# Side chains for a minibinder against a Pseudomonas dehydrogenase

The target is an FAD/FMN-containing dehydrogenase from Pseudomonas, or possibly one domain of it.

Target sequence: MKPLFLALSLLLIPAVQADQPTTQTADHIEPWTLSDQFDEPYTFDPDERVMLIAASKGAAGLVNDAIKDQPEGWLAQRKVVYVADITHVPRLIANRMMVPSMRSAPYRILLDREDQVASRYVEERSEVLWLELEDSRIVERQRFDSAAALRLALEALDPVKDTNTTADPEPADQ

Starting minibinder, 77 residues: QPLRFPNIPWFDFYDSLEGLMEKYGELFEELDEDEEEEDAEEVIALLEDSDAETPEEVAATLEAILERLLRRRRRRR

Here is the predicted structure of the unmutated complex.
Amino acid sequence: MKPLFLALSLLLIPAVQADQPTTQTADHIEPWTLSDQFDEPYTFDPDERVMLIAASKGAAGLVNDAIKDQPEGWLAQRKVVYVADITHVPRLIANRMMVPSMRSAPYRILLDREDQVASRYVEERSEVLWLELEDSRIVERQRFDSAAALRLALEALDPVKDTNTTADPEPADQ
Amino acid sequence: QPLRFPNIPWFDFYDSLEGLMEKYGELFEELDEDEEEEDAEEVIALLEDSDAETPEEVAATLEAILERLLRRRRRRR
């Protein structure tokens, strides 16, 4: 009768580390509203999983090369929002040349024209900034200098399941 | 009315026009003012009427247009 050392260290684990914020200086997305290349407004949605930011030709080219062959809505299905920083572009050039050209791109581009968003987060303008998000909290930062690496990271994101209308009964998920 | 440059990726305008945005920064700021709308529309009309097809040709054409505008403004003071 001495096996009573089943000291049920029962649930005393202070285990809730999964929701710890990252150690970045900016750890939260400040709410913002930007227009896209069609002048349609978008307000940052806390359900977004990733915010991509391009603030240079090189960075924008990397994003284009990663996603130009994907169907329309491919980023949105993965809860990815794409912001292009064009703050330093004269309005004449942006409105009359650059933005009209964006309308030919097969992806939505949110336009940061007035230093509202990108400058808070971007430190290296030559790379694509990947902000991984959980309820507007920045849980991870990555920088990409390769379109192939960026595409692999984007492809690793599963499309949002609740957009799948072909599975009336929920998949057997264990 | 927007310009028709379907063969120029939007991000190539960063590269081709970067030097012009620096060199003519003050003129571009002036052209962005509401009272300068007539000159701004003329710049766009001249560029749209040009034969420019590449980012480099667009930049060269735009520079020529901007220099012509600057010469005209000196005469109008």

The site is largely helical, with hydrophobic target residues such as L92, I93, M97 and M98 alongside the basic K57, R91, R96 and R103. All structures and outcomes here come from computation, with nothing measured at the bench. Each variant is compared with the baseline, the best design up to that point.

## 1. F28->V

Problem: Predict how F28->V, in binder helix 1, affects complex formation.

Solution: It is predicted to be disfavoured. F28 rests against the target's P90 and I93, whereas valine reaches only P90, probably leaving this hydrophobic patch underfilled.

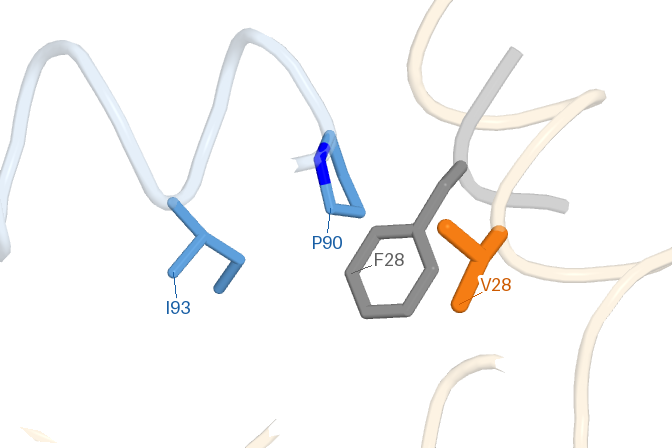
F28->V beside target P90 and I93, with the old side chain gray, the new one orange and target residues blue. Dashes in these pictures mark polar contacts in a single prediction; the description keeps to bonds found in a majority of the models.

## 2. W10->F/L17->H

Problem: Tighter or looser binding after W10->F/L17->H, both in helix 1?

Solution: Much looser, by prediction, and the variant cannot be placed reliably. W10 lies among target residues including M98, M102 and I109, while L17 meets I93 and M97. A smaller ring or a polar histidine could each spoil that packing.

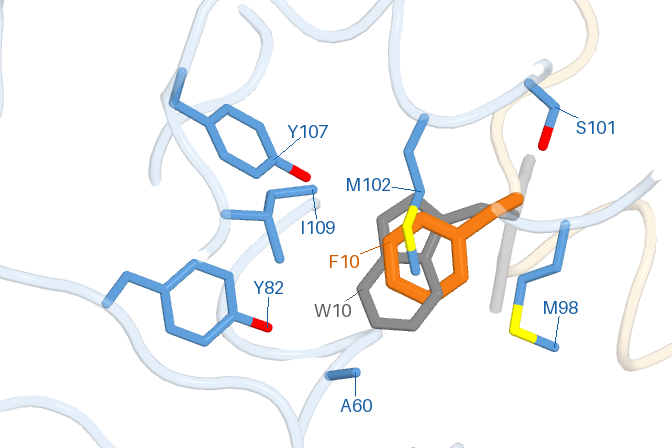
W10->F with target A60, M98, M102, Y107 and I109.

## 3. F28->A

Problem: Say F28->A goes into the binder. Gain, loss, or no real change?

Solution: A large predicted loss, with no trustworthy bound structure. Alanine fares worse than valine did, suggesting that the target's P90 and I93 need a bulky partner.

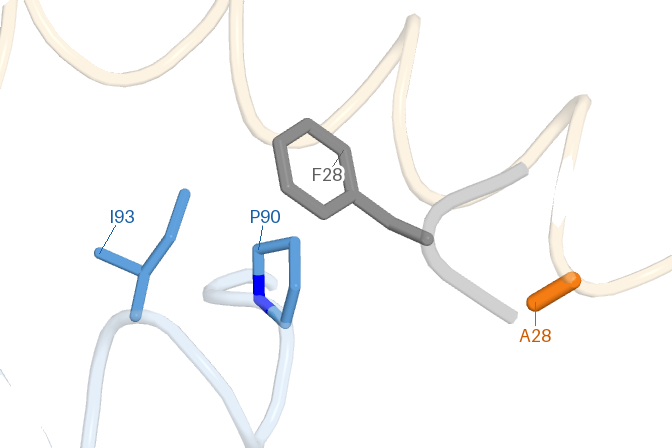
F28->A, laid onto the earlier pose, with target P90 and I93.

## 4. P6->E/D32->E

Problem: What does P6->E/D32->E, in the opening loop and helix 1, do to complex formation?

Solution: It is predicted to be favoured. P6 makes no lasting contact, but E6 packs against the target's P100 and R103, forms a salt bridge with R103 and hydrogen-bonds through its backbone to S104. Like D32, E32 packs and hydrogen-bonds at target R91, though the bond to L92 goes. Binder Y14 also gains a hydrogen bond to target H88. The credit cannot be divided, and both swaps enter the baseline.

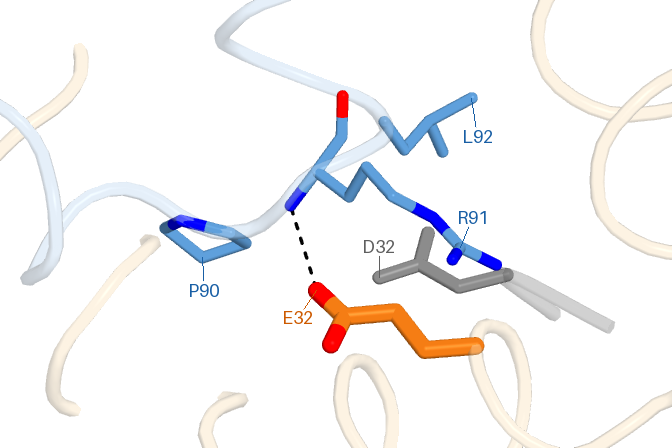
D32->E with target P90, R91 and L92.

## 5. Y14->W

Problem: Does Y14->W, in helix 1, tighten or loosen binding?

Solution: Predicted binding is much looser. Y14 packs against the target's K57 and M98 and hydrogen-bonds to H88. Tryptophan touches more of the target but loses that bond, and the binder's E18 loses its salt bridge to K57. Extra bulk apparently cannot compensate.

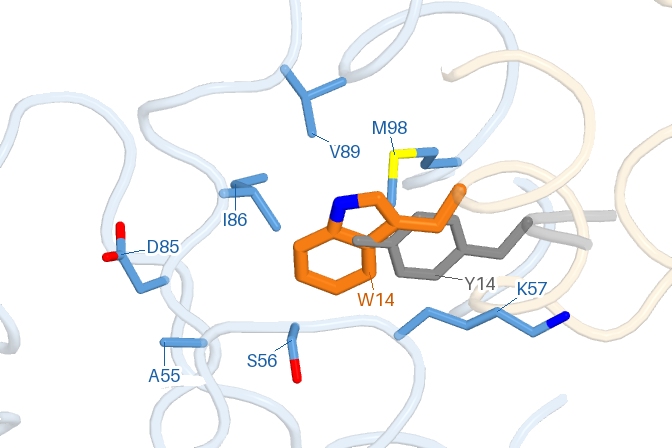
Y14->W with target S56, K57, D85, I86 and M98.

## 6. E32->M

Problem: Suppose the binder carries E32->M. Gain, loss, or no real change?

Solution: A large loss is predicted. Methionine still lies against the target's R91 but gives up glutamate's hydrogen bonds there. An acidic, hydrogen-bonding group probably suits this arginine better than packing alone.

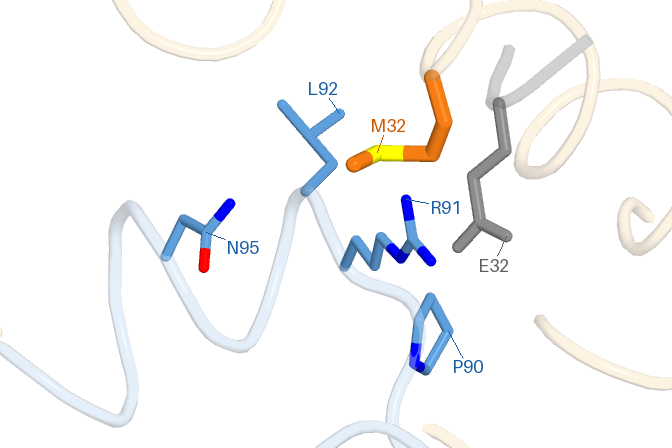
E32->M with target P90, R91, L92 and N95.

## 7. I8->M

Problem: Predict the effect of I8->M, in the opening loop, on complex formation.

Solution: It is predicted to be essentially unaffected. Either side chain only grazes the target's S101 and S104, so little seems to be at stake. The baseline keeps I8.

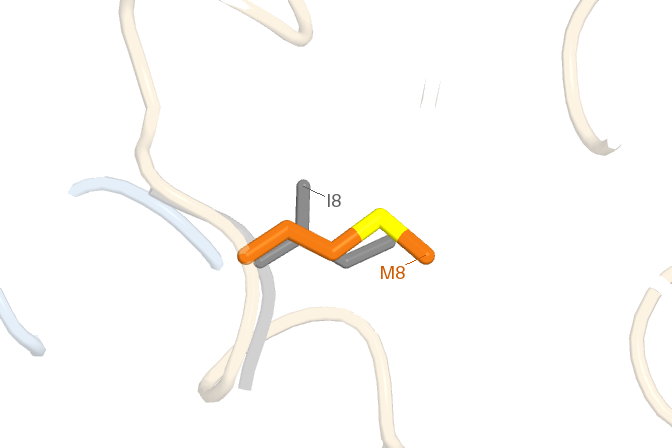
I8->M, with no target residue close enough to draw.

## 8. L31->G

Problem: Tighter or looser after L31->G, in helix 1?

Solution: Looser, as modelled. L31 only brushes the target's L92, and glycine makes no lasting contact. The neighbouring binder residue E32 loses packing and a hydrogen bond at target R91, perhaps because glycine loosens the helix that holds it.

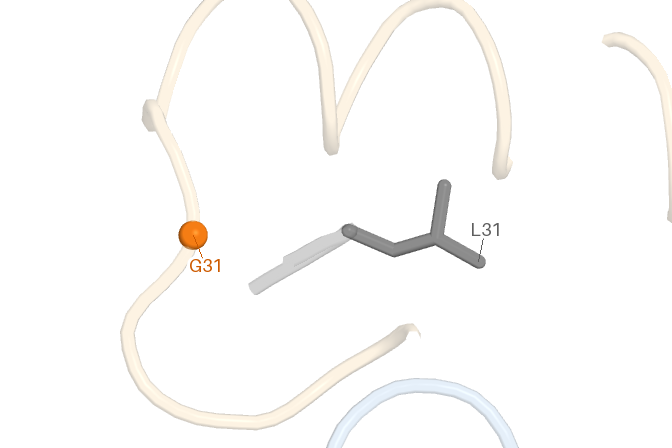
L31->G, with the old binder laid onto the new pose and no target residue close enough to draw.

## 9. E37->N

Problem: Say E37->N is built into helix 2. Gain, loss, or no real change?

Solution: A predicted loss. The swap removes a negative charge, but neither residue engages the target steadily, so the contacts do not explain the result.

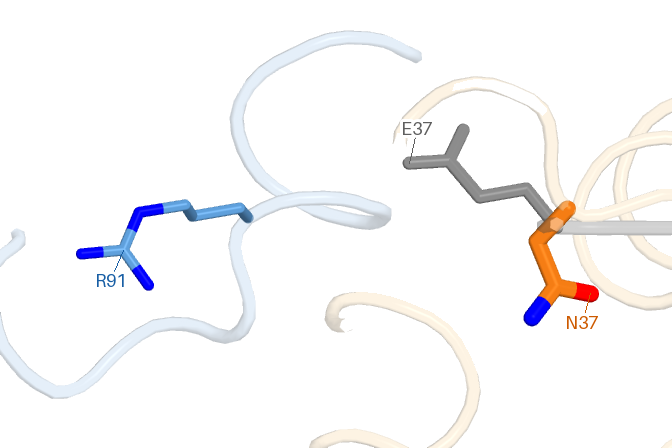
E37->N with target R91.

## 10. I8->M/E18->Q

Problem: How does complex formation respond to I8->M/E18->Q?

Solution: It is predicted to be strongly disfavoured. E18, in helix 1, packs and forms a salt bridge with the target's K57, while neutral glutamine does neither. The bond from binder Y14 to target H88 also disappears. M8 stays peripheral and changes little alone, making E18->Q the likelier cause.

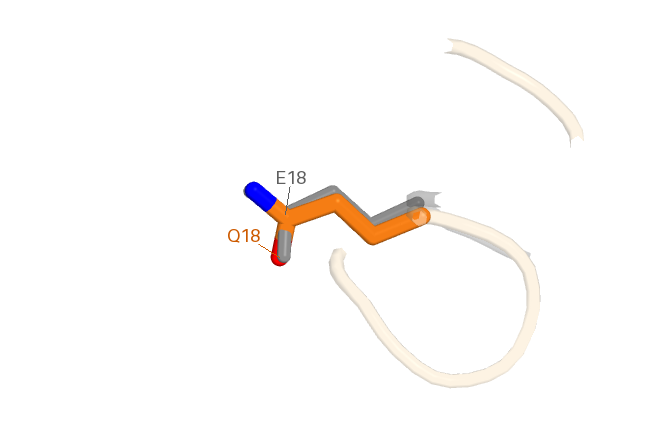
E18->Q, with the old binder laid onto the new pose and no target residue close enough to draw.

## 11. E6->V

Problem: Is binding tighter or looser with E6->V?

Solution: Looser, by prediction. Valine merely skims the target's P100, S101 and S104, losing the salt bridge to R103 and the backbone bond to S104. This suggests that glutamate contributes in its own right.

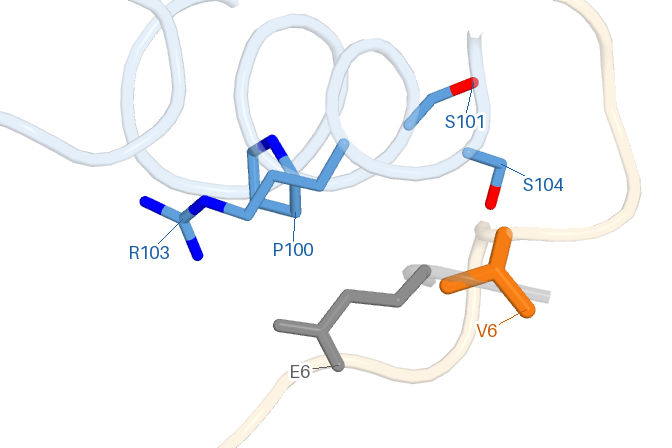
E6->V with target P100, S101, R103 and S104.

## 12. Y14->F

Problem: Suppose Y14->F is introduced. Gain, loss, or no real change?

Solution: A large predicted loss. Phenylalanine keeps the packing against the target's K57 and M98 and adds V89, but has no hydroxyl for H88. Tryptophan loses the same bond, pointing to the hydroxyl as tyrosine's advantage.

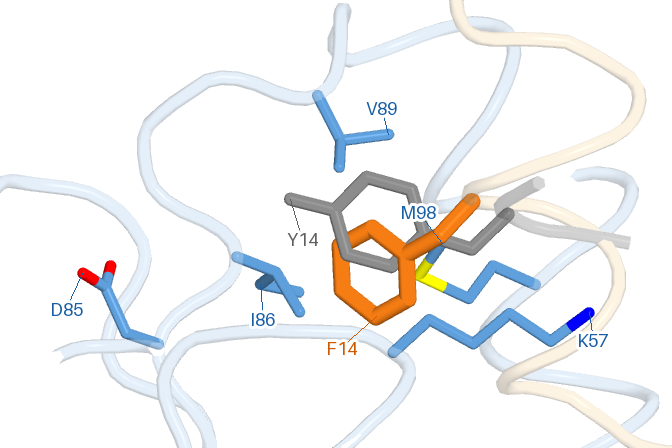
Y14->F, with the old binder laid onto the new pose, beside target K57, D85, V89 and M98.

## 13. F13->Y/A40->V

Problem: Predict how F13->Y/A40->V, in helices 1 and 2, affects complex formation.

Solution: It is predicted to be strongly disfavoured. F13 meets the target's M97 and S101, whereas Y13 meets I93, M97 and M98. V40 packs against target L92, which alanine only grazes. Meanwhile, binder E6 and Y14 lose their hydrogen bonds to S104 and H88. Added bulk may shift the fit, but neither swap can be singled out.

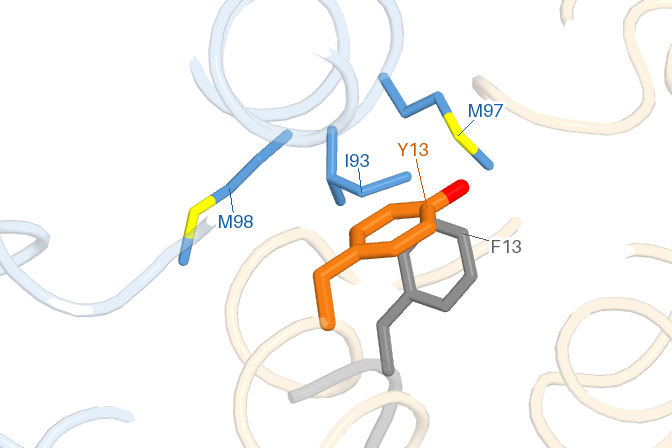
F13->Y, with the old binder laid onto the new pose, beside target I93, M97 and M98.

## 14. E48->P/L62->E

Problem: Tighter or looser after E48->P/L62->E, in helices 2 and 3?

Solution: Much looser, as modelled. E48's faint contact with the target's R96 disappears, as does L62's packing against M97. Proline may disrupt its helix, and glutamate is a poor partner for methionine, so either could be responsible.

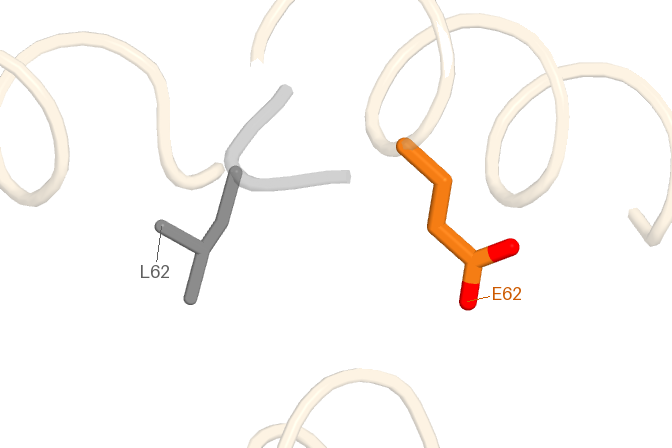
L62->E, with the old binder laid onto the new pose and no target residue close enough to draw.

## 15. D51->G

Problem: Say D51->G goes into the loop after helix 2. Gain, loss, or no real change?

Solution: A predicted gain. Neither residue holds a contact with the target, but binder A40 now packs against target L92 and binder I44 against M97, while binder L17 leaves M97. A more flexible loop may let helix 2 settle better. G51 joins the baseline.

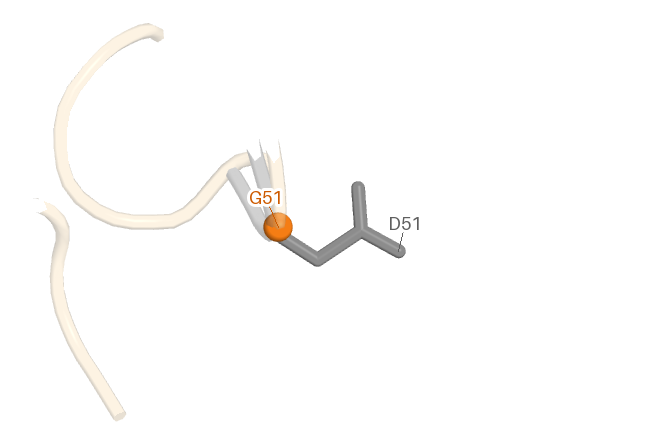
D51->G, with no target residue close enough to draw.

## 16. E18->Y

Problem: What does E18->Y do to complex formation?

Solution: It is predicted to stay about the same. Tyrosine forfeits the salt bridge with the target's K57 but, unlike glutamine, still packs against it. Contact with the lysine may therefore matter more than charge. The baseline keeps E18.

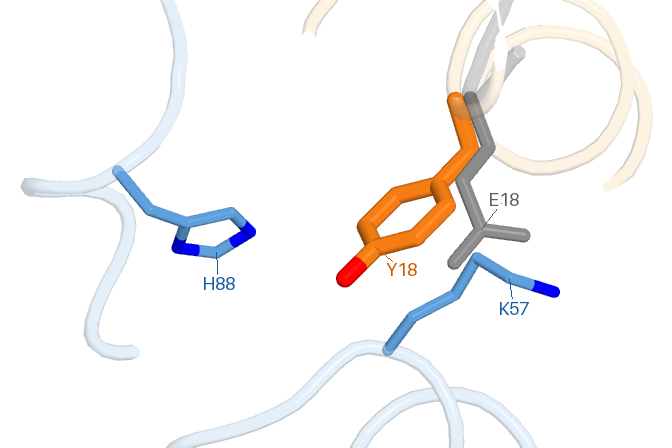
E18->Y with target K57 and H88.

## 17. I8->M/Y14->W

Problem: Does I8->M/Y14->W tighten or loosen binding?

Solution: Predicted binding is much looser. M8 only grazes the target's S101, while W14 spreads onto A55, S56 and A60 and again loses the H88 bond. The earlier single swaps implicate the tryptophan.

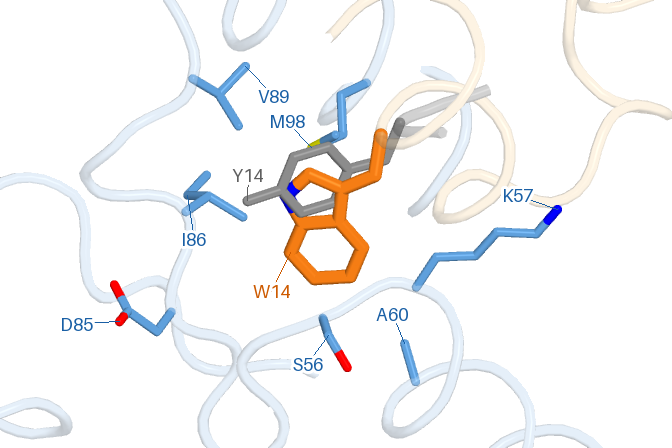
Y14->W, with the old binder laid onto the new pose, beside target S56, K57, A60 and M98.

## What the target wants

The best design is variant 15, carrying P6->E/D32->E/D51->G. It is predicted to bind far better than the start, with a confidently modelled interface.

Final sequence: QPLRFENIPWFDFYDSLEGLMEKYGELFEELEEDEEEEDAEEVIALLEDSGAETPEEVAATLEAILERLLRRRRRRR

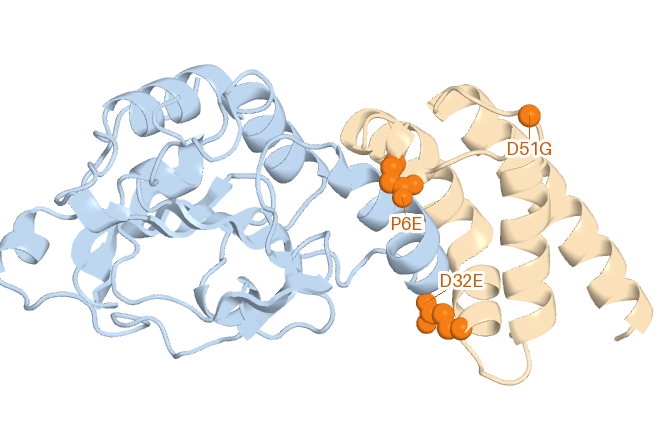
The final complex, with the target pale blue, the binder pale orange and side chains that differ from the start as orange spheres.

The predictions favor a binder whose helix 1 carries most of the interface: a large aromatic at 28 against target P90, L92 and I93, and tyrosine at 14 to hydrogen-bond with H88. Binder W10, F11, F13, M21, I44, L47 and L62 supply further hydrophobic packing, though none is tested alone.

Around this core, they favor glutamate at binder position 32, which ends up in a salt bridge with target R91, and at 6, although only its backbone bond to S104 persists in the final model. Position 18 needs a side chain that stays against target K57, with glutamate or tyrosine serving, and glycine suits the loop at 51.

The predictions argue against shrinking binder F28, replacing Y14 with another aromatic, making E6 or E32 hydrophobic, and putting glycine at 31 or asparagine at 37.